Biochemist: The target is a DUF1284 domain-containing protein from Lachnospiraceae, with this sequence: MNLILRPHHLLCTQSYEGRGYSPQFVENMDKITDILRKPTPTRICLKRDTDSLCEKCPNKLGENQCRGQDHVKKIDEKVLQYFHLEEKEYEYQSLIGKIREEMKEEILEDICGECSWYQNDGCIIRECVGIEG

The binder is a nanobody (VHH) of 119 residues, which starts as: QVQLVESGGGLVQAGGSLRLSCAASGSIISKNRMGWYRQAPGKQRELVAAIGRRGGLRYADSVKGRFTISRDNAKNTVYLQMNSLKPGDTAVYYCNLKEFLQYGPESYWGQGTQVTVSS

Predicted starting complex, target first:
Amino acid sequence: MNLILRPHHLLCTQSYEGRGYSPQFVENMDKITDILRKPTPTRICLKRDTDSLCEKCPNKLGENQCRGQDHVKKIDEKVLQYFHLEEKEYEYQSLIGKIREEMKEEILEDICGECSWYQNDGCIIRECVGIEG
Amino acid sequence: QVQLVESGGGLVQAGGSLRLSCAASGSIISKNRMGWYRQAPGKQRELVAAIGRRGGLRYADSVKGRFTISRDNAKNTVYLQMNSLKPGDTAVYYCNLKEFLQYGPESYWGQGTQVTVSS
């Protein structure tokens, strides 16, 4: 199974709780997270590009184009840098384990601090990465 | 099996109060995040209030100062005290238990209880 994820979507696939931009986006996110949120190892490919989640996202403007593209590219770079990741194939469960082990509050705020979902909508990312709890 | 049973919903006049209860079985609420969510017709389900395993509290801006989440670990029950109710609070309210597993969160939901606030 070969899902493509852009780097910051490693966090989004953990924090997603059935809310999204449209019914088609929610259906796609439900499907992807059902695959990823299992103990069974799942291979993913990290790419700084529009990815499997973007396919149903209303903010996708075209191939490798997204509303707010400059911001999204910046946070992808931060994820790659903070966790020393490359654009290659990984095991999702191993990556999530690495992120949970290495995440710190200041890193999370630098990546997510400007996100409206993080600020206002009850985002659970802090618990998902082990900062609250 | 994790089971969540809500109670305490009903019809109330604006300005009134209700207290929702959620009794949990098959899991220990003090080891998990507990939350109340609501869904009005034509809208997506939204977080109302949450209490983390270490007692951290989170509230939607629209309910801050009016709603209080609490828990009784001995009874394995979580509560939502709703004061100064407004017609905009009308919704089905759901109890949620969230386990944070190594590979992601896992949610368990109650069946919901209707809260209707008349003007």
């Amino acid at each position: 199974m070969n899902l493509i994820l852009r780097p910051h979507h490693l966090l989004c696939t953990q924090s997603y709780e059935g809310r999204g931009y449209s019914p088609q986006f929610v259906e796609n996110m439900d499907k992807i997270t059902d695959i990823l949120r299992k103990p069974t190892p799942t291979r993913i490919c990290l790419k700084r590009d529009t990815d499997s989640l973007c396919e149903k996202c209303p903010n996708k403007l075209g191939e490798n184009q997204c509303r707010g593209q400059d911001h999204v590219k910046k946070i992808d770079e931060k994820v790659l840098q903070y966790f020393h990741l490359e654009e290659k194939e990984y095991e999702y469960q191993s990556l999530i384990g690495k992120i949970r082990e290495e995440m710190k509050e200041e890193i999370l705020e630098d990546i997510c601090g400007e996100c409206s979902w993080y600020q206002n909508d009850g985002c659970i990312i802090r618990e998902c990465v082990g900062i609250e709890g | 099996q994790v089971q969540l049973v809500e109670s305490g919903g009903g019809l109330v006049q604006a300005g009134g109060s209700l207290r929702l209860s959620c009794a949990a079985s098959g899991s220990i609420i003090s080891k998990n995040r507990m939350g109340w969510y609501r869904q009005a017709p034509g809208k997506q389900r939204e977080l109302v209030a949450a209490i983390g395993r270490r007692g951290g509290l989170r509230y939607a801006d629209s309910v801050k100062g009016r709603f209080t989440i609490s828990r009784d670990n001995a009874k394995n029950t979580v509560y939502l005290q709703m004061n100064s109710l407004k017609p905009g609070d009308t919704a089905v309210y759901y109890c949620n238990l969230k386990e944070f597993l190594q590979y992601g969160p896992e949610s368990y939901w109650g069946q919901g209880t209707q809260v209707t606030v008349s003007s």

Which part of the target are we looking at?

Structural biologist: A surface of helices and loops. The helices contribute residues such as Gln14, Arg37, Arg100, Glu127 and Cys128, while the loops supply Tyr16 through Tyr21, Asp121 through Ile124, and the chain's end at Glu132 and Gly133. Numbering is sequential along each chain, with no antibody scheme. All structures and effects on binding here are computational predictions, not measurements.

Biochemist: What does Phe100 to Glu do, in the binder's CDR3?

Structural biologist: Computed binding goes down relative to the starting design. The substitution trades an aromatic ring for a negative charge, which is generally harder to bury. However, neither design can be placed reliably on the target, so I cannot point to a lost contact.

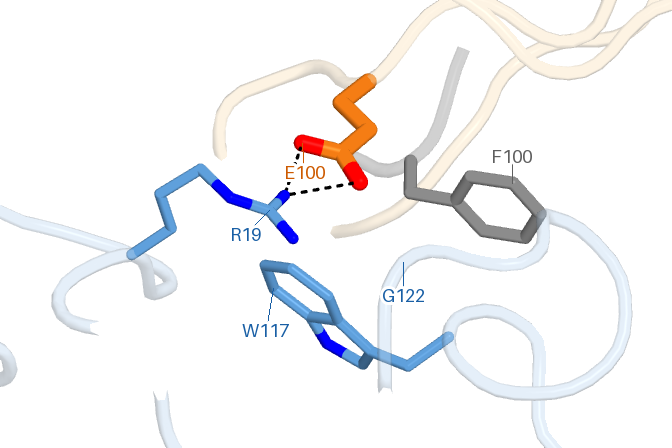
Phe100 to Glu, with the old side chain in gray, the new one in orange, and target residues Arg19, Trp117 and Gly122 in blue. Throughout, dashed lines are the polar contacts of just the one model drawn; the description keeps to bonds found in a majority of the models.

Biochemist: How about Arg33 to Pro in CDR1, together with Pro105 to Val in CDR3?

Structural biologist: That design is expected to be a weaker binder than the start. Proline restricts the backbone, so adding one and removing another could reshape both loops. The binding geometry remains uncertain, and either substitution could be responsible.

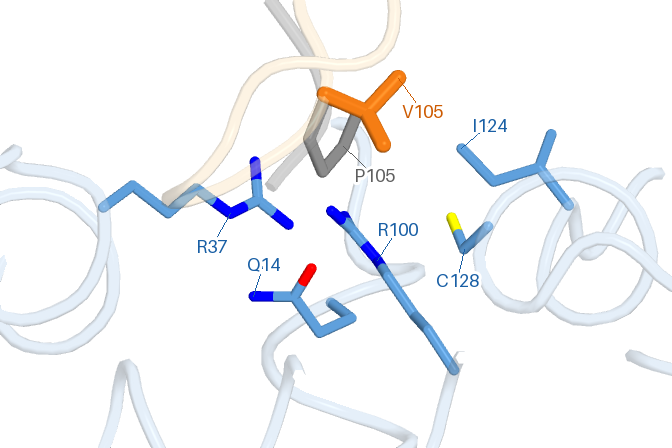
Pro105 to Val, with target residues Gln14, Arg37, Arg100, Ile124 and Cys128.

Biochemist: And Gly104 to Ser, by itself?

Structural biologist: The modelled interface deteriorates, so the start remains the best design so far. Glycine allows backbone turns that other residues find difficult, and CDR3 may need that freedom here. Without a dependable pose, that is only an inference.

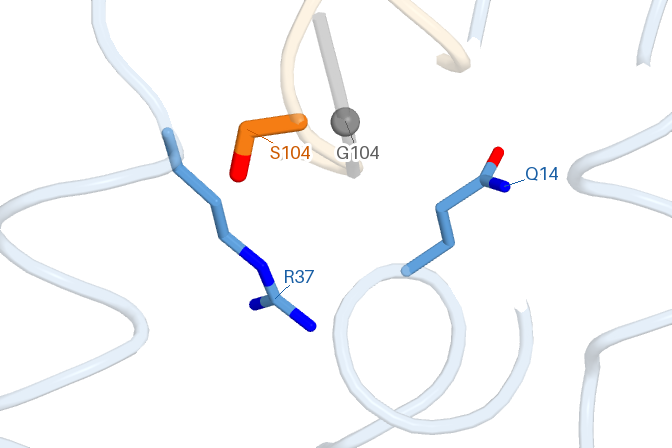
Gly104 to Ser, shown with the target's Gln14 and Arg37.

Biochemist: What happens with Pro105 to Ser and Ser107 to Ile, both in CDR3?

Structural biologist: Computed binding falls below that of the start. The loop loses a rigid residue and gains a branched hydrophobic one nearby, but there are no trustworthy contacts to show which matters.

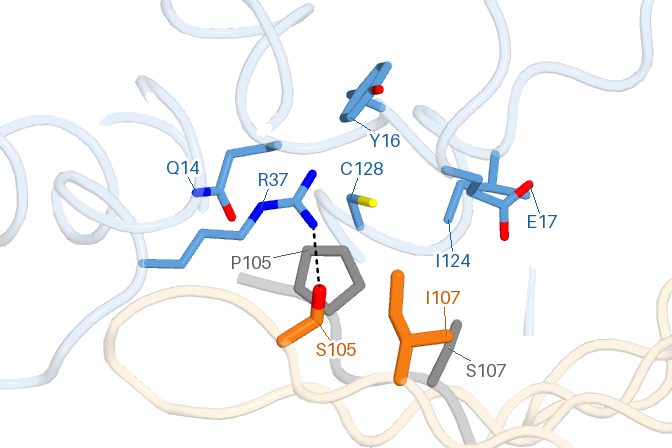
Pro105 to Ser and Ser107 to Ile, with target residues Gln14, Tyr16, Glu17, Arg37, Ile124 and Cys128.

Biochemist: Staying in that loop, what about Tyr103 to Asp?

Structural biologist: This is predicted to bind more weakly than the start. As at binder position 100, an acid replaces an aromatic ring. The loop may need the ring's broad surface, though its position on the target is still unresolved.

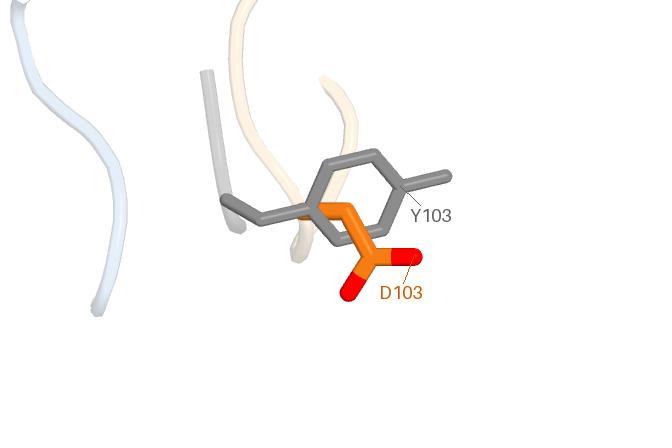
A close-up of the binder's Tyr103 to Asp substitution.

Biochemist: Suppose it is Tyr103 to Trp, paired with Pro105 to Lys.

Structural biologist: The modelled interface is poorer than the starting one. Position 103 stays aromatic but grows, while position 105 becomes flexible and positively charged. The unsettled pose cannot separate those effects.

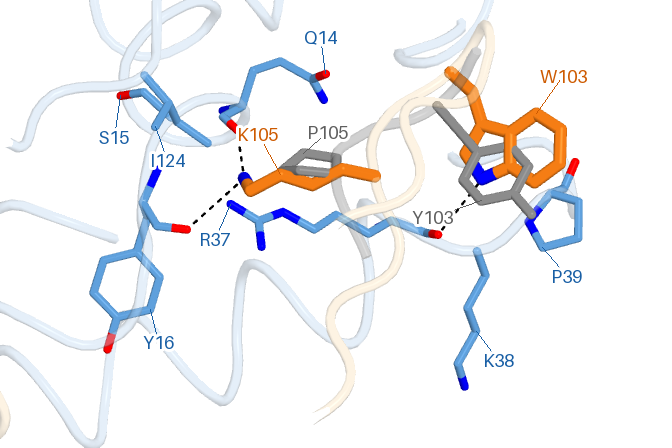
Tyr103 to Trp and Pro105 to Lys, with target residues including Gln14, Arg37, Lys38, Pro39 and Ile124.

Biochemist: What comes of Gly104 to His with Pro105 to Ser?

Structural biologist: Computed binding goes down, and neither substitution is kept. A glycine followed by a proline has distinctive backbone preferences, so replacing both might change how CDR3 turns. No reliable geometry is available to confirm that.

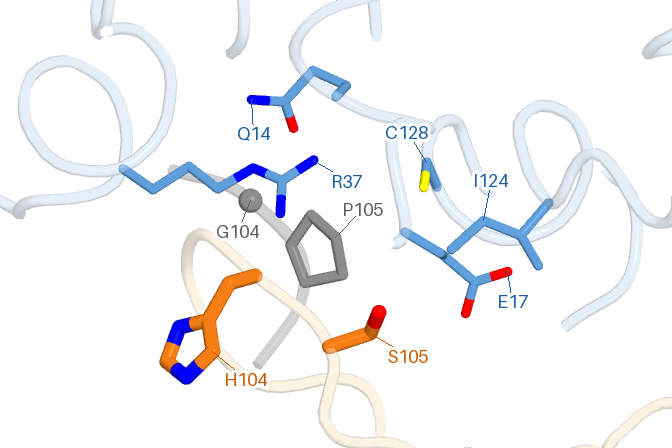
Gly104 to His and Pro105 to Ser, with the target's Gln14, Glu17, Arg37, Ile124 and Cys128.

Biochemist: And Pro105 to Arg alone?

Structural biologist: It is expected to be a weaker binder than the start, and here the cost belongs to position 105. The contacts are still uncertain, but designs with valine, serine, lysine or arginine there have all fared worse, which suggests that the proline itself is useful.

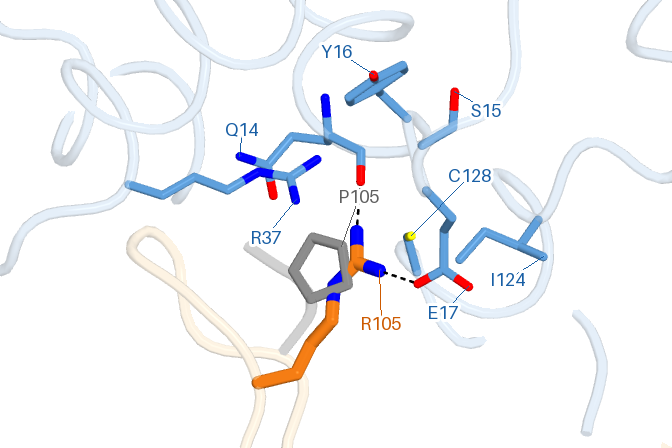
Pro105 to Arg, with target residues Gln14 through Glu17, Arg37, Ile124 and Cys128.

Biochemist: What does Arg53 to Tyr do, in CDR2?

Structural biologist: The modelled interface improves, making this the best design so far. The nanobody now takes up a well-defined position, with its Tyr53 resting against the target's terminal Gly133. Glycine leaves its backbone accessible, and a flat ring may cover that surface better than a flexible arginine. Tyr53 is carried forward.

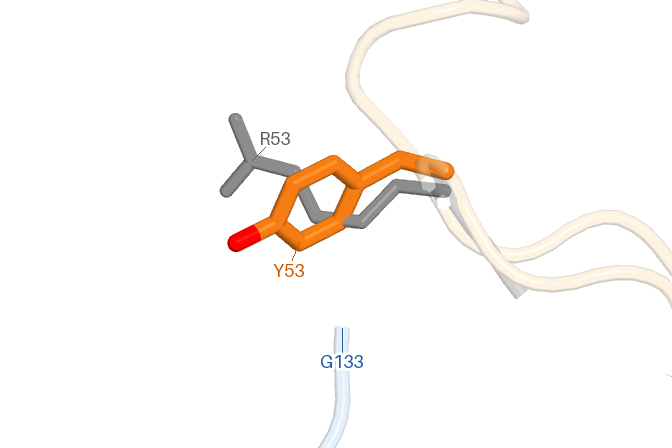
Arg53 to Tyr, shown with the target's Gly133.

Biochemist: On that background, how do Lys98 to Asn and Glu99 to Leu fare in CDR3?

Structural biologist: Computed binding goes up, and both are kept. The binder's Lys98 lies against target residues Glu17 and Ile124 and forms a salt bridge with the glutamate, whereas Asn98 retains only the Ile124 contact. Position 99 has no consistent target partner as either residue.

The nanobody also shifts. Its Arg33 and framework Tyr37 gain hydrogen bonds to the backbone of target Gly122, and Tyr37 settles against target Arg19. In exchange, binder Arg58 loses a salt bridge to target Glu132, and the backbone of binder Tyr103 loses a hydrogen bond to target Gln14. The new seating may outweigh those losses, but neither substitution can take the credit alone.

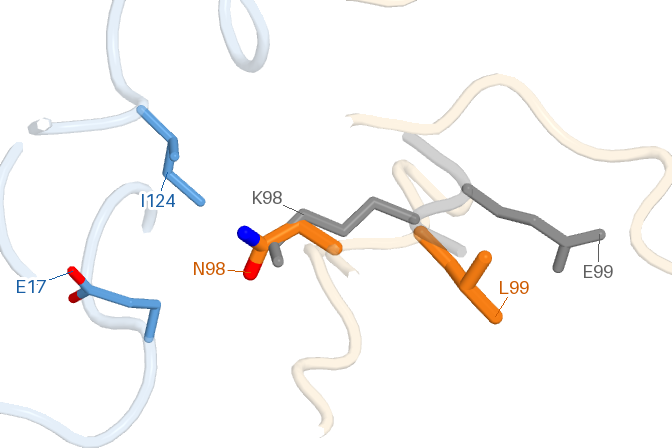
Lys98 to Asn and Glu99 to Leu, with target residues Glu17 and Ile124.

Biochemist: What about Gly55 to Arg in CDR2, with Pro105 to Ile?

Structural biologist: The modelled interface deteriorates sharply, and the nanobody no longer has a clear placement. In the best design so far, binder Pro105 nestles among the target's Gln14, Arg37, Ile124 and Cys128, with its backbone hydrogen-bonded to Arg37. Isoleucine is hydrophobic too, but may fail to hold that loop shape, consistent with the earlier replacements. Binder Gly55 only grazes target Glu132, yet a bulky arginine there could also contribute.

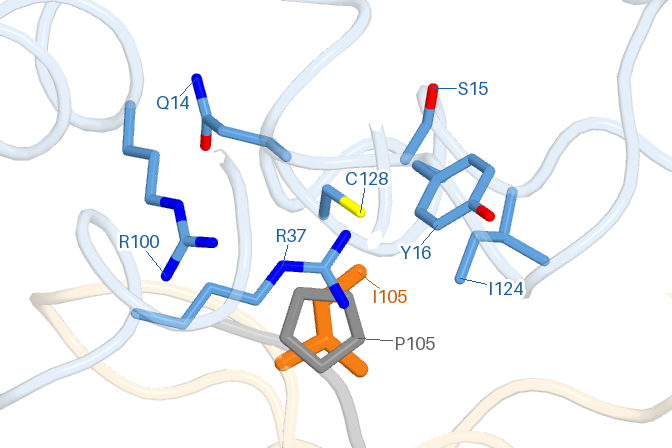
Pro105 to Ile, with target residues including Gln14, Arg37, Arg100, Ile124 and Cys128.

Biochemist: And Gly56 to Ser in CDR2, with Glu106 to Arg in CDR3?

Structural biologist: This design is expected to be a stronger binder and becomes the best design so far. Where binder Gly56 merely brushes target Gly133, Ser56 sits against target Glu132, so a small polar side chain may fit the target's tail more closely. Neither glutamate nor arginine at binder position 106 makes a lasting target contact. The charge reversal could still act indirectly, so the gain belongs to the pair.

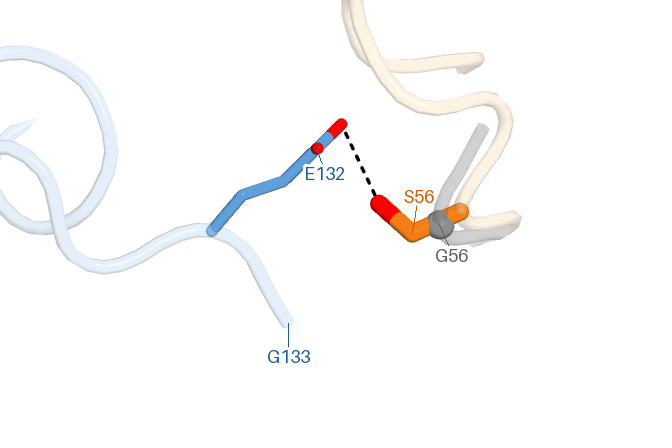
Gly56 to Ser, with the target's Glu132 and Gly133.

Biochemist: What is the effect of Arg33 to Ala together with Tyr103 to Asp?

Structural biologist: Computed binding drops steeply and the pose becomes uncertain, so both are discarded. Before the change, binder Arg33 forms a salt bridge with target Glu127, touches Ile124 and hydrogen-bonds to the Gly122 backbone. Alanine has neither the reach nor the charge for that role.

Binder Tyr103 lies across the target's Arg37, Lys38, Pro39 and Gln93, with its backbone hydrogen bond to Gln14 present again. An acid might seem suited to those basic neighbors, but aspartate also fares worse alone in the starting design, suggesting that the ring's packing matters more. How the present loss divides between the substitutions is unknown.

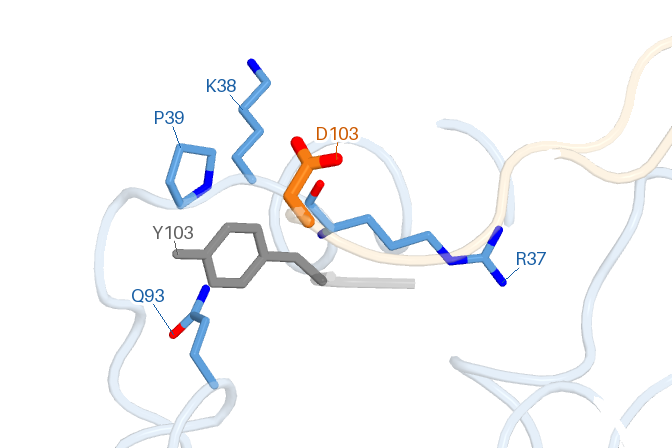
Tyr103 to Asp, with target residues Arg37, Lys38, Pro39 and Gln93.

Biochemist: How does Leu101 to Ser fare, in CDR3?

Structural biologist: It is expected to be a much weaker binder than the best design so far, with no dependable placement. Binder Leu101 makes only glancing contact with target Arg100, so the contacts do not explain so large a loss. Perhaps its hydrophobic side chain supports the fold of CDR3.

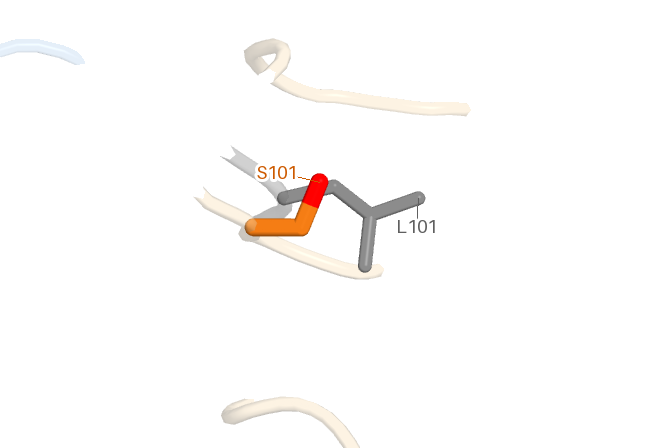
A close-up of the binder's Leu101 to Ser substitution.

Biochemist: And Leu101 to Thr, combined with Gly104 to Arg?

Structural biologist: Computed binding goes far down, the defined pose is lost, and neither is kept. Threonine, like serine, is smaller and more polar than leucine and may remove the same support. Binder Gly104 lightly touches the target's Gln14, Arg37 and Arg100, so arginine would add bulk and positive charge near two target arginines. Since designs with serine or histidine there also fare worse, loss of glycine's small size or flexibility is a plausible common cause, though this pair cannot isolate it.

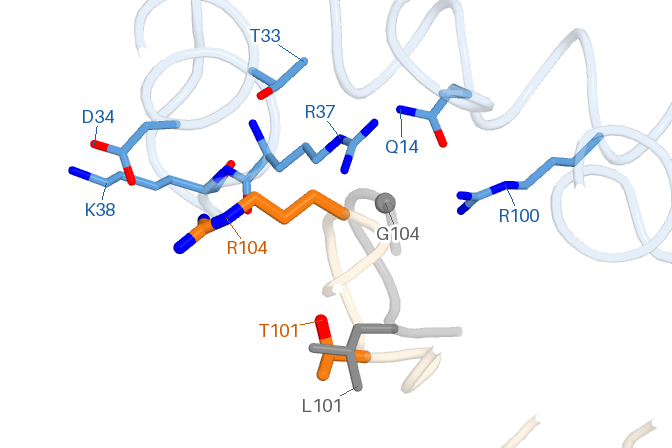
Leu101 to Thr and Gly104 to Arg, with target residues including Gln14, Asp34, Arg37 and Arg100.

Biochemist: What does Ser30 to Arg do, in CDR1?

Structural biologist: The modelled interface improves, and the substitution is kept. Neither residue at position 30 holds a persistent contact with the target. The gains appear in CDR2, where binder Tyr53 regains contact with target Gly133 and binder Gly55 forms a backbone-to-backbone hydrogen bond with that same residue. The effect seems indirect, and the contacts do not reveal how it arises.

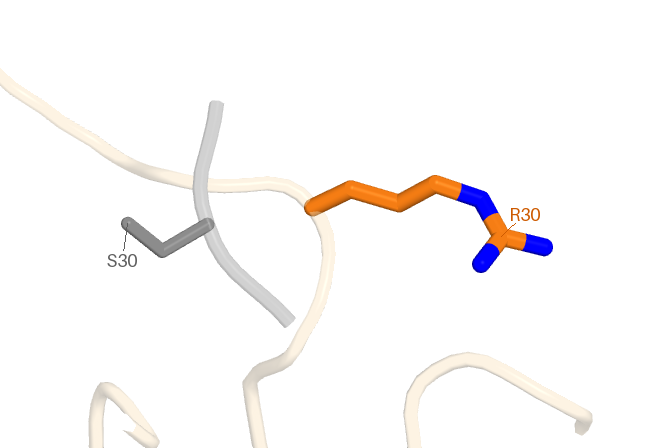
A close-up of the binder's Ser30 to Arg substitution.

Biochemist: Which design is best overall?

Structural biologist: The one combining Ser30 to Arg, Arg53 to Tyr, Gly56 to Ser, Lys98 to Asn, Glu99 to Leu and Glu106 to Arg. It is expected to be a much stronger binder than the start, and its interface is predicted with confidence. Its sequence is: QVQLVESGGGLVQAGGSLRLSCAASGSIIRKNRMGWYRQAPGKQRELVAAIGYRGSLRYADSVKGRFTISRDNAKNTVYLQMNSLKPGDTAVYYCNLNLFLQYGPRSYWGQGTQVTVSS

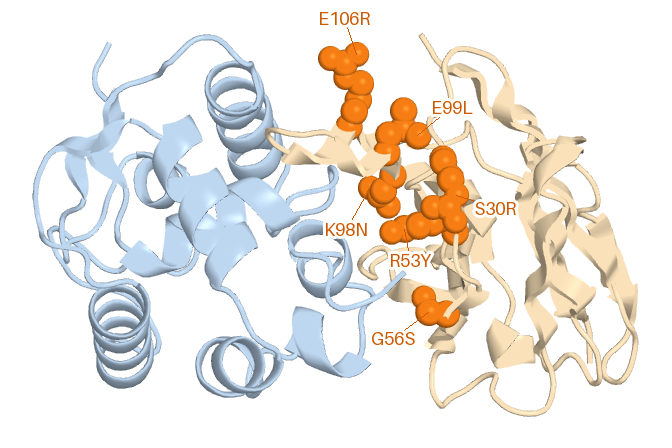
The whole final complex, with the target in pale blue, the binder in pale orange, and side chains that differ from the start as orange spheres.

Biochemist: So what does this target want from a binder?

Structural biologist: The predictions favor a CDR3 that keeps its rings and its shape. Binder Phe100 covers the target's Ile124, Glu127 and Cys128, binder Tyr103 lies along target Arg37 through Pro39, and binder Pro105 fits between those patches. Leucine at 101 and glycine at 104 appear to support this arrangement, while the backbones of binder Leu101 and Gln102 hydrogen-bond to target Arg100.

They also favor positive side chains facing the target's Glu127 and Glu132: binder Arg33 pairs with the former, and Arg58 with both in the final design. Around target Gly133, the preferred CDR2 has an aromatic residue at 53 and hydrogen bonds from Ser56 and the backbones of Arg54 and Gly55. The framework takes part too, with binder Tyr37, Arg45 and Trp109 against target Arg19, and binder Leu47 against target Asp121 and Gly122. Arg30 helps the modelled interface without a steady contact, while Asn98 with Leu99, and Ser56 with Arg106, are supported only as pairs.

The predictions argue against acids at binder positions 100 and 103, small polar residues at 101, and replacing Gly104 or Pro105. Removing Arg33 also looks risky, although it is only ever changed alongside another residue.